Designing a nanobody against a Rhizobium STAS domain protein

The target was a STAS domain-containing protein from an unclassified Rhizobium, and its sequence may represent one domain of that protein.

Target sequence: MPSHPLILPSTLSIRHAATTREQLLATLEKHEAVEVEFPDGCDADLSLIQLIEAARRHADTHGKRLSLKTAANGRVFDVLERGGFLSDMDPAFSQFWLHRKEIQ

Starting nanobody: QVKLQQSGGGLVQPGGSLRLSCAASESVSSSSLLGWYRQAPGNQRELVATISYRGATYYADSVKGRFTISRDNAKNTVYLQMNNLEPGDTAVYYCNLFQLEERPPPQDYWGQGTQVTVSS

Predicted structure:
Amino acid sequence: MPSHPLILPSTLSIRHAATTREQLLATLEKHEAVEVEFPDGCDADLSLIQLIEAARRHADTHGKRLSLKTAANGRVFDVLERGGFLSDMDPAFSQFWLHRKEIQ
Amino acid sequence: QVKLQQSGGGLVQPGGSLRLSCAASESVSSSSLLGWYRQAPGNQRELVATISYRGATYYADSVKGRFTISRDNAKNTVYLQMNNLEPGDTAVYYCNLFQLEERPPPQDYWGQGTQVTVSS
């Protein structure tokens, strides 16, 4: 099942959130499945996590799929940890952000 | 290759305590989760607890309030303090390192397992 790649810019903080939101939504409007890539060394903060989570809900409501090319690492992982997201082991969250499958 | 060496475990009476340790052979990434899983005969392996590099913890409902996970990043070691042990805690306990690298896929490493038996 092919996903349309969306490579985001390295500037992903709150300052750029409106631009990032527009890019995410426009891409989801045109494609049934979108695969987001965060560039190495990207500048991210809590607003990115919240925006991606909102985009996940939007995609799900409209029968579309949103995924990450790679598991969250570097700055994005640090934001997840410091933001308290790793204290909730919701399977859908873990699969989306960490690419962690349930142990069988 | 990261190797995980477990220690601790054994036989204990109900209500007793044990402490499990697990040392990684190399420094672990700050983008890592250390944890403990367990598997009783005839059951699937289940998550017990995890801890992130900066100390964020998760516990399965069945062990909350009785088990405490901790880590010492200087020693690359994770611990599980198990108090008020019950016969239902009897299982092989496995240490786990889930390491998020720049390159996919994330890496999973497992310790050799140690038996914990709670019996009178």
């Amino acid at each position: 099942m092919p996903s349309h790649p969306l490579i985001l810019p390295s500037t992903l903080s709150i300052r750029h959130a409106a631009t990032t939101r527009e890019q995410l939504l426009a891409t989801l409007e045109k494609h049934e499945a979108v695969e987001v890539e965060f560039p190495d060394g990207c500048d991210a903060d809590l607003s990115l996590i919240q925006l991606i989570e909102a985009a996940r809900r939007h995609a799900d409501t409209h029968g579309k799929r949103l995924s990450l090319k790679t598991a969250a690492n570097g700055r994005v992982f640090d934001v997840l940890e410091r933001g308290g997201f790793l204290s909730d082991m919701d399977p859908a969250f873990s699969q989306f952000w960490l690419h962690r499958k349930e142990i069988q | 290759q990261v190797k995980l060496q477990q220690s601790g475990g054994g036989l204990v009476q109900p209500g007793g305590s044990l402490r499990l340790s697990c040392a990684a052979s190399e420094s672990v990434s700050s983008s890592s989760l250390l944890g403990w899983y367990r598997q009783a005969p005839g059951n699937q392996r289940e998550l017990v607890a995890t801890i992130s590099y900066r100390g964020a913890t998760y516990y399965a409902d069945s062990v909350k309030g009785r088990f405490t996970i901790s880590r010492d990043n200087a020693k690359n070691t994770v611990y599980l303090q198990m108090n008020n042990l019950e016969p239902g805690d009897t299982a092989v306990y496995y240490c786990n390192l889930f390491q998020l690298e720049e390159r996919p896929p994330p890496q999973d490493y497992w310790g050799q397992g140690t038996q914990v038996t709670v019996s009178s």

The site combined helices and loops. The target's helices supplied hydrophobic Phe77, Leu86 and Leu98 and acidic Asp78 and Glu81, while its loops supplied Thr70 to Gly74, Met89, His99 and positively charged Arg100. All structures and binding outcomes described here were computed predictions, with no laboratory measurement behind them. Each candidate was made from the best design so far and compared with it.

The first candidate carried D108T in CDR3, where the binder's Asp108 formed a salt bridge with target Arg100. The modelled interface deteriorated, and the edit was dropped. No reliable binding arrangement emerged, probably because neutral threonine could not replace the charge pairing.

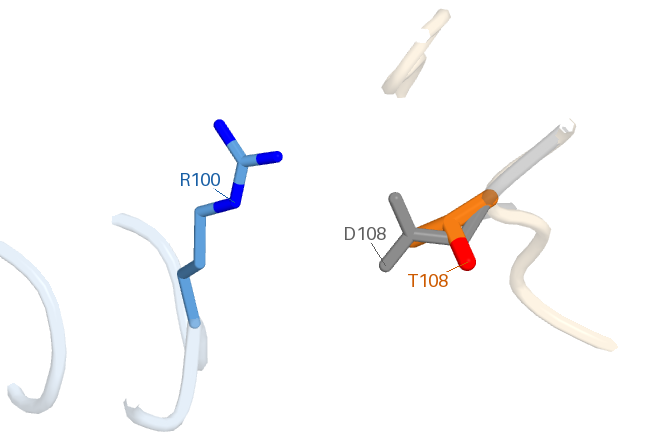
D108T laid onto the earlier design's pose, with the old side chain in gray, the new one in orange and target Arg100 in blue. Here and below, any dashes link polar atoms that lie close in one sampled model; the text follows the consensus of the predictions, so the two can differ.

F98P replaced a CDR3 phenylalanine that rested against target Leu98 and Arg100. It was predicted to diminish binding, and the nanobody could not be placed with confidence. Proline removed both the aromatic ring and a backbone NH, so lost packing and a distorted loop base were both plausible causes.

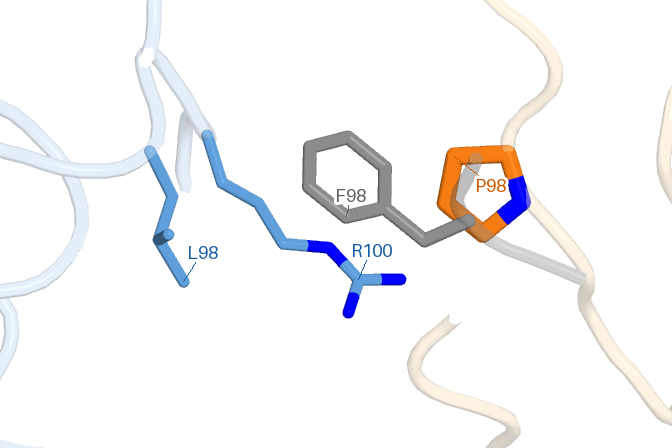
F98P overlaid on the earlier pose, with target Leu98 and Arg100.

N96E put an acid where CDR3 Asn96 had hydrogen-bonded to target Arg100. The modelled interface worsened, leaving the pose uncertain. Although glutamate can pair with arginine, its extra length may have fitted this position poorly.

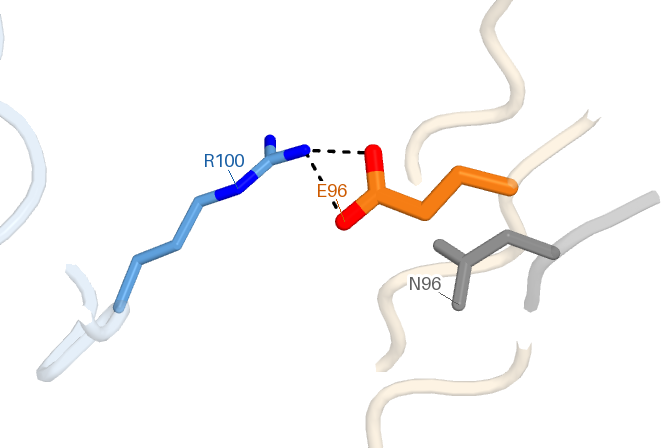
N96E beside target Arg100.

In CDR2, S52R changed a serine that lay against target Glu81 and hydrogen-bonded to it. Predicted binding diminished, and no dependable pose was found. Arginine offered a complementary charge but was probably too large for a space served by a small hydroxyl group.

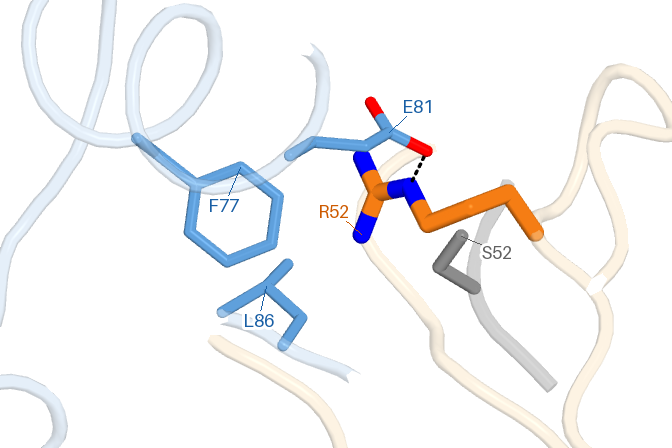
S52R with target Phe77, Glu81 and Leu86.

S31D altered the CDR1 serine touching target Phe77. The modelled interface deteriorated, so the starting nanobody remained the best design so far. The variant's placement was unclear, but a carboxylate beside a hydrophobic ring and near target Asp78 was likely unfavorable.

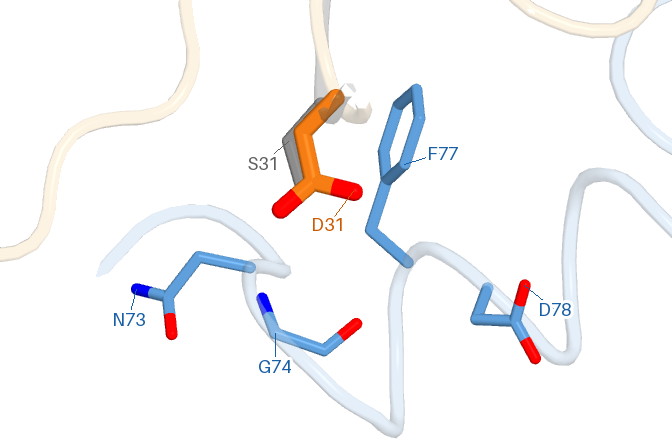
S31D overlaid on the earlier pose, with target Asn73, Gly74, Phe77 and Asp78.

E102P replaced a CDR3 glutamate that only grazed target Asn73. The modelled interface improved greatly, and the edit was carried forward. Pro102 itself made no lasting target contact, but its binder neighbor Glu101 gained a hydrogen bond to the backbone of target Gly74. Proline restricts backbone rotation and may have held the loop in a useful shape, although removing a negative charge could also have helped.

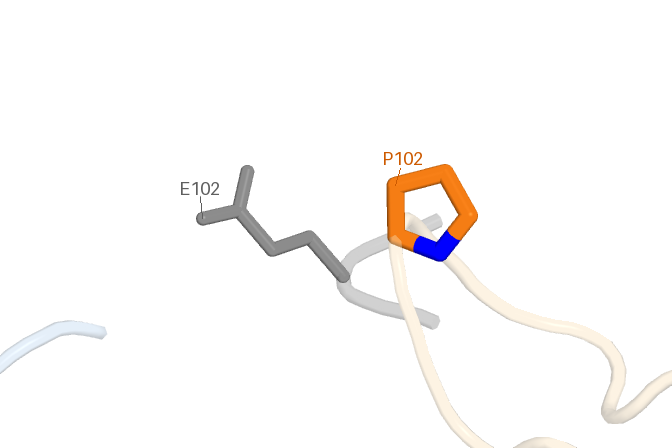
E102P with the old binder laid onto the new pose and no target residue near enough to draw.

L100W/P104G changed two CDR3 residues: Leu100, which touched target Phe77 and Leu98, and Pro104, which touched target Thr70. The pair was predicted to diminish binding sharply and was discarded. No trustworthy pose remained. Tryptophan may have crowded the surface, or glycine may have loosened the loop, but their effects could not be separated.

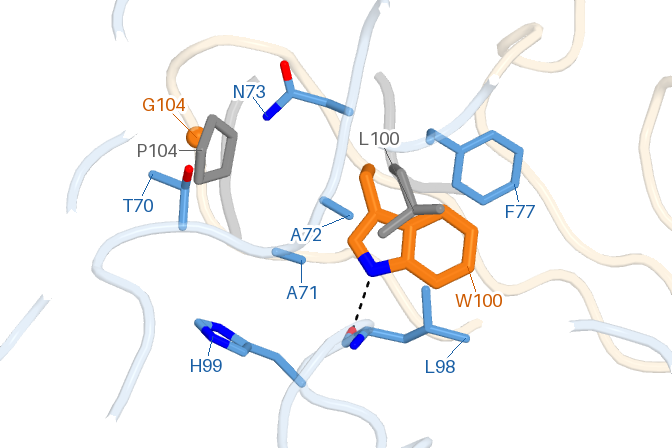
L100W/P104G with target Thr70 to Asn73, Phe77, Leu98 and His99.

Y58W enlarged a CDR2 tyrosine that only brushed target Leu86, Ser87 and Met89. This was predicted to boost binding, and it joined E102P in the best design so far. Trp58 settled against target Ser87, Asp88 and Met89, while the backbone of binder Tyr53 gained a hydrogen bond to target Glu81. The broader ring probably covered a surface that tyrosine had scarcely reached.

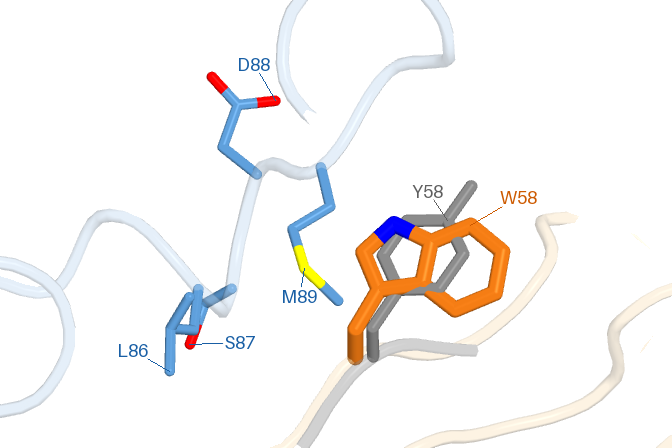
Y58W with target Leu86, Ser87, Asp88 and Met89.

R54T shortened CDR2 Arg54, which formed salt bridges with target Asp78 and Glu81 and also met Glu81 through packing and a backbone hydrogen bond. The modelled interface deteriorated severely, and arginine stayed. The complex became poorly defined, presumably because threonine had neither the reach nor the charge to engage the acidic patch.

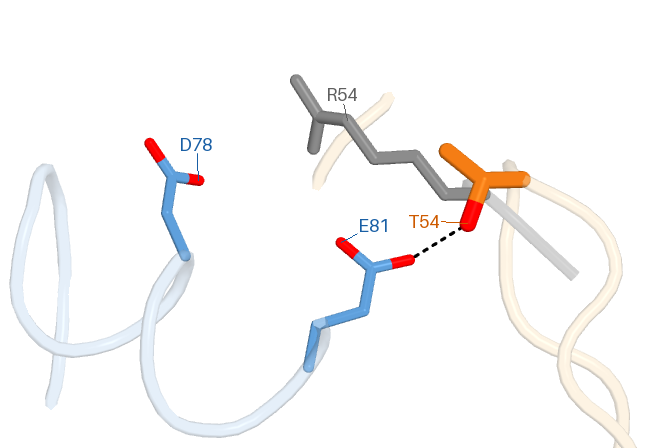
R54T near target Asp78 and Glu81.

F98Y added a hydroxyl to the CDR3 ring lying against target Leu98 and Arg100. The modelled interface improved, and the edit was kept. Tyr98 preserved that packing and hydrogen-bonded to the backbone of target Leu98 and His99, while binder Ser31 gained a bond to the backbone of target Gly74. The hydroxyl apparently supplied a polar anchor without disturbing the ring's fit.

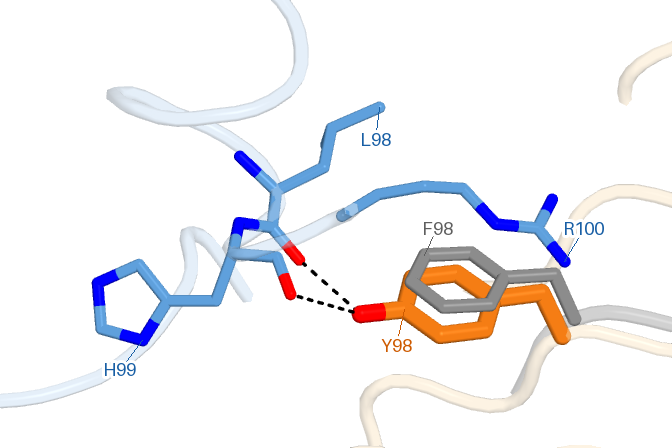
F98Y with target Leu98, His99 and Arg100.

T57A trimmed a CDR2 threonine whose backbone hydrogen-bonded to target Ser87. Predicted binding was essentially unchanged, and the edit was not adopted. Ala57 made the same bond, though binder Ser31 lost its bond to target Gly74. A contact made through the backbone probably depended little on this side chain.

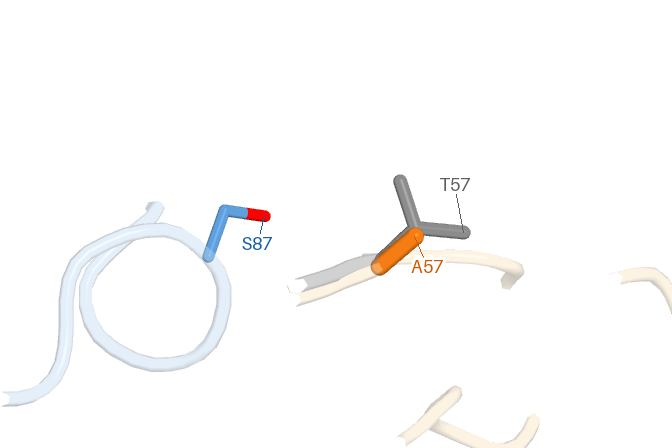
T57A beside target Ser87.

R54Y put an aromatic ring in place of the binder arginine bridging target Asp78 and Glu81. It was predicted to diminish binding and was set aside. Tyr54 retained the packing and backbone bond with Glu81 but formed no salt bridges. Binder Ala56 and Thr57 gained contacts along target Leu86 to Asp88, while binder Ser31, Ser52 and Tyr53 lost others. Together with R54T, this suggested that positive charge mattered here.

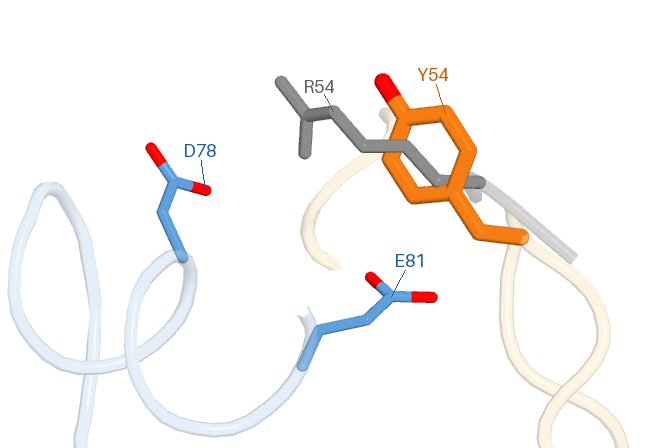
R54Y near target Asp78 and Glu81.

Y98W exchanged the binder tyrosine that touched target Leu98 and Arg100 and bonded to the backbone of Leu98 and His99. A large deterioration of the modelled interface followed, so tyrosine was retained. Trp98 kept most of these contacts and reached target Phe77, but lost the His99 bond. Binder Leu100 left target Phe77 and Leu98 for Asn73, and binder Ser31 lost its bond to target Gly74. The larger ring seemed to displace its neighbor from a useful hydrophobic position.

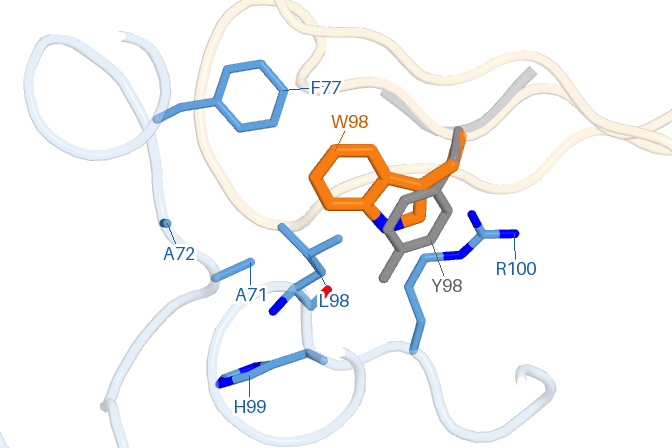
Y98W with target Ala71, Ala72, Phe77, Leu98, His99 and Arg100.

S52H introduced a ring at the binder serine hydrogen-bonded to target Glu81. Predicted binding fell steeply, and the edit was rejected. His52 touched target Glu81 and Leu86 without that bond, and binder Thr57 and Trp58 lost their hydrogen bonds to target Ser87 and Met89, respectively. Binder framework residues Tyr37 and Trp110 gained contact with target Ile103, which evidently did not compensate. As with arginine, added bulk probably unsettled CDR2.

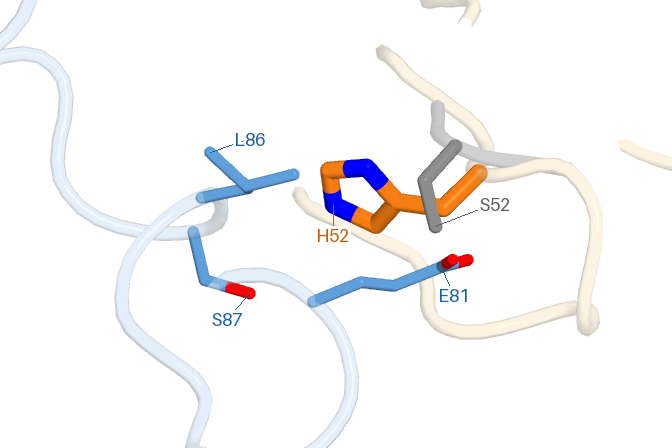
S52H with target Glu81, Leu86 and Ser87.

L100Y replaced the binder leucine resting on target Phe77 and Leu98. The modelled interface became much worse, and leucine stayed. Tyr100 touched both residues as well as target Ala71 and Asn73. However, binder Ser31 lost its bond to target Gly74, and binder Thr57 and Trp58 lost contacts with target Ser87. Accommodating the ring may have shifted the nanobody, trading distant contacts for local ones.

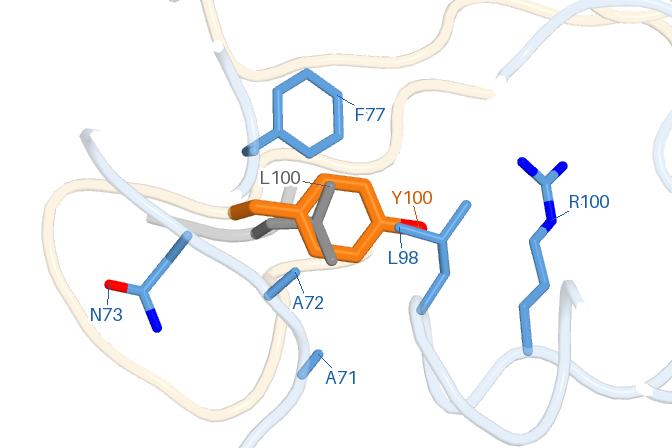
L100Y with target Ala71 to Asn73, Phe77, Leu98 and Arg100.

Q99A/E101L changed CDR3 Gln99, which had no persistent target contact, and Glu101, which touched target Asn73 and bonded to the backbone of Gly74. The pair was predicted to boost binding, and both edits were carried forward. Ala99 also made no lasting contact, while Leu101 kept the Asn73 packing without the hydrogen bond. Binder Leu33 replaced Ser31 against target Phe77, and binder Leu100 lost contact with target Leu98. These changes did not clearly explain the gain, and neither edit could be credited alone.

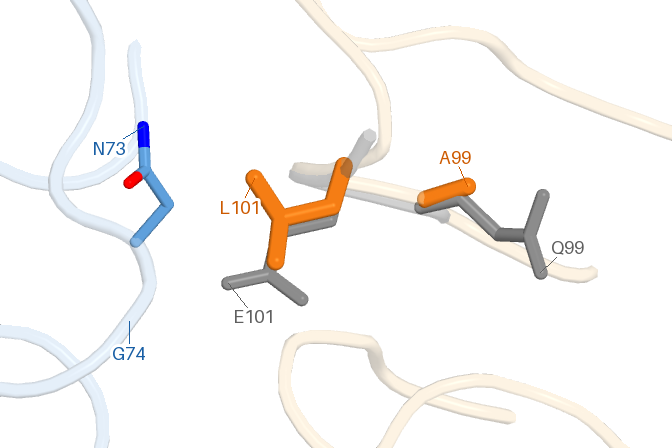
Q99A/E101L with target Asn73 and Gly74.

S52G/L100V shrank binder Ser52, which bonded to target Glu81, and binder Leu100, which touched target Phe77. The modelled interface deteriorated markedly, and neither edit was kept. Gly52 hardly reached Glu81, although the backbones of binder Gly55 and Ala56 bonded to it. Val100 met target Ala71 and Asn73, while binder Ser31 returned to target Phe77. The missing hydroxyl, the shorter hydrophobic side chain or both could have been responsible.

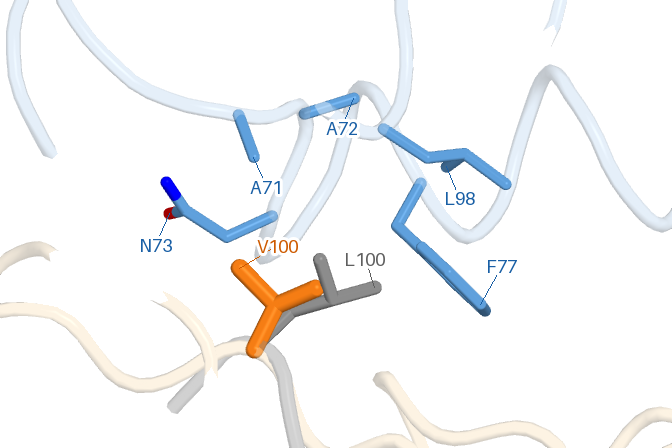
The L100V edit with target Ala71 to Asn73, Phe77 and Leu98.

W58Y/Y98E altered binder Trp58, which lay against target Ser87 and Met89 and bonded to the Met89 backbone, and binder Tyr98, which engaged target Leu98, His99 and Arg100. This candidate was predicted to diminish binding greatly and was discarded. It yielded no credible pose. Tyrosine had already fared less well at binder position 58, and losing the ring at 98 plausibly added to the damage.

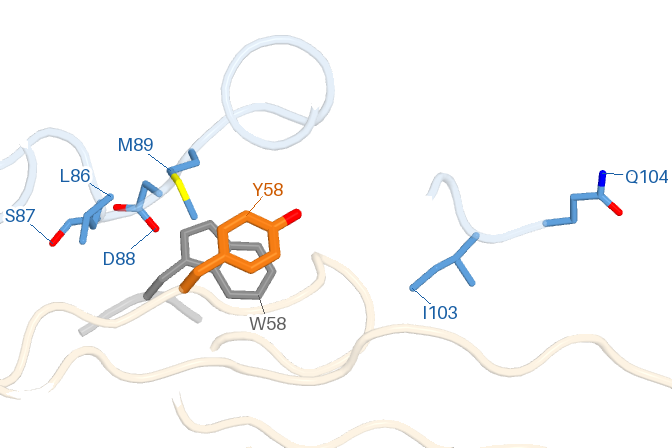
The W58Y edit with target Leu86 to Met89, Ile103 and Gln104.

The best design overall carried Y58W/F98Y/Q99A/E101L/E102P. Its interface was modelled with confidence and was greatly improved over that of the starting nanobody.

Final sequence: QVKLQQSGGGLVQPGGSLRLSCAASESVSSSSLLGWYRQAPGNQRELVATISYRGATWYADSVKGRFTISRDNAKNTVYLQMNNLEPGDTAVYYCNLYALLPRPPPQDYWGQGTQVTVSS

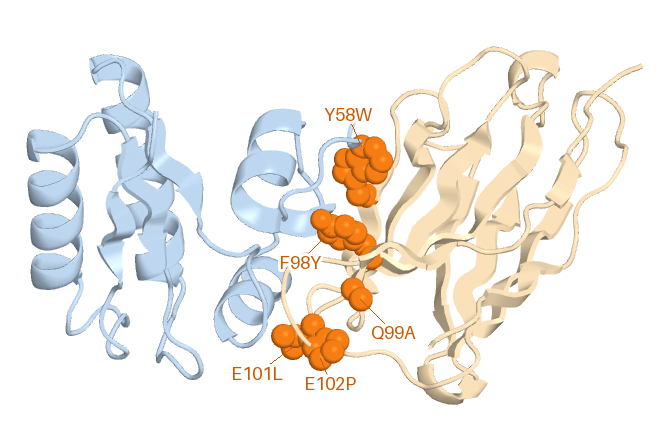
The whole final complex, with the target in pale blue, the binder in pale orange and side chains that differ from the start as orange spheres.

Against this target, the predictions favored a CDR2 with a small hydrogen-bonding serine at binder position 52 for target Glu81, a long, positive arginine at 54 for target Asp78 and Glu81, and a broad tryptophan at 58 for target Ser87 and Met89. Binder position 57 worked through its backbone and tolerated alanine.

In CDR3, they favored tyrosine at 98, combining packing with hydrogen bonds to the target backbone, and a medium-sized leucine at 100 against target Phe77. Binder Asn96 and Asp108 were best left to engage target Arg100, alongside framework Tyr37. Proline at binder position 102 was strongly favored despite having no steady contact, and binder Ala99 and Leu101 were favored as a pair.

The predictions argued against extra bulk at binder positions 52 and 100, removing the ring at 98 or enlarging it to tryptophan, neutralizing 54 or 108, and placing acids at 31 or 96. An opposite charge or a larger contact surface was not enough by itself: the favored side chains appeared to fit their space while leaving the main anchors in place.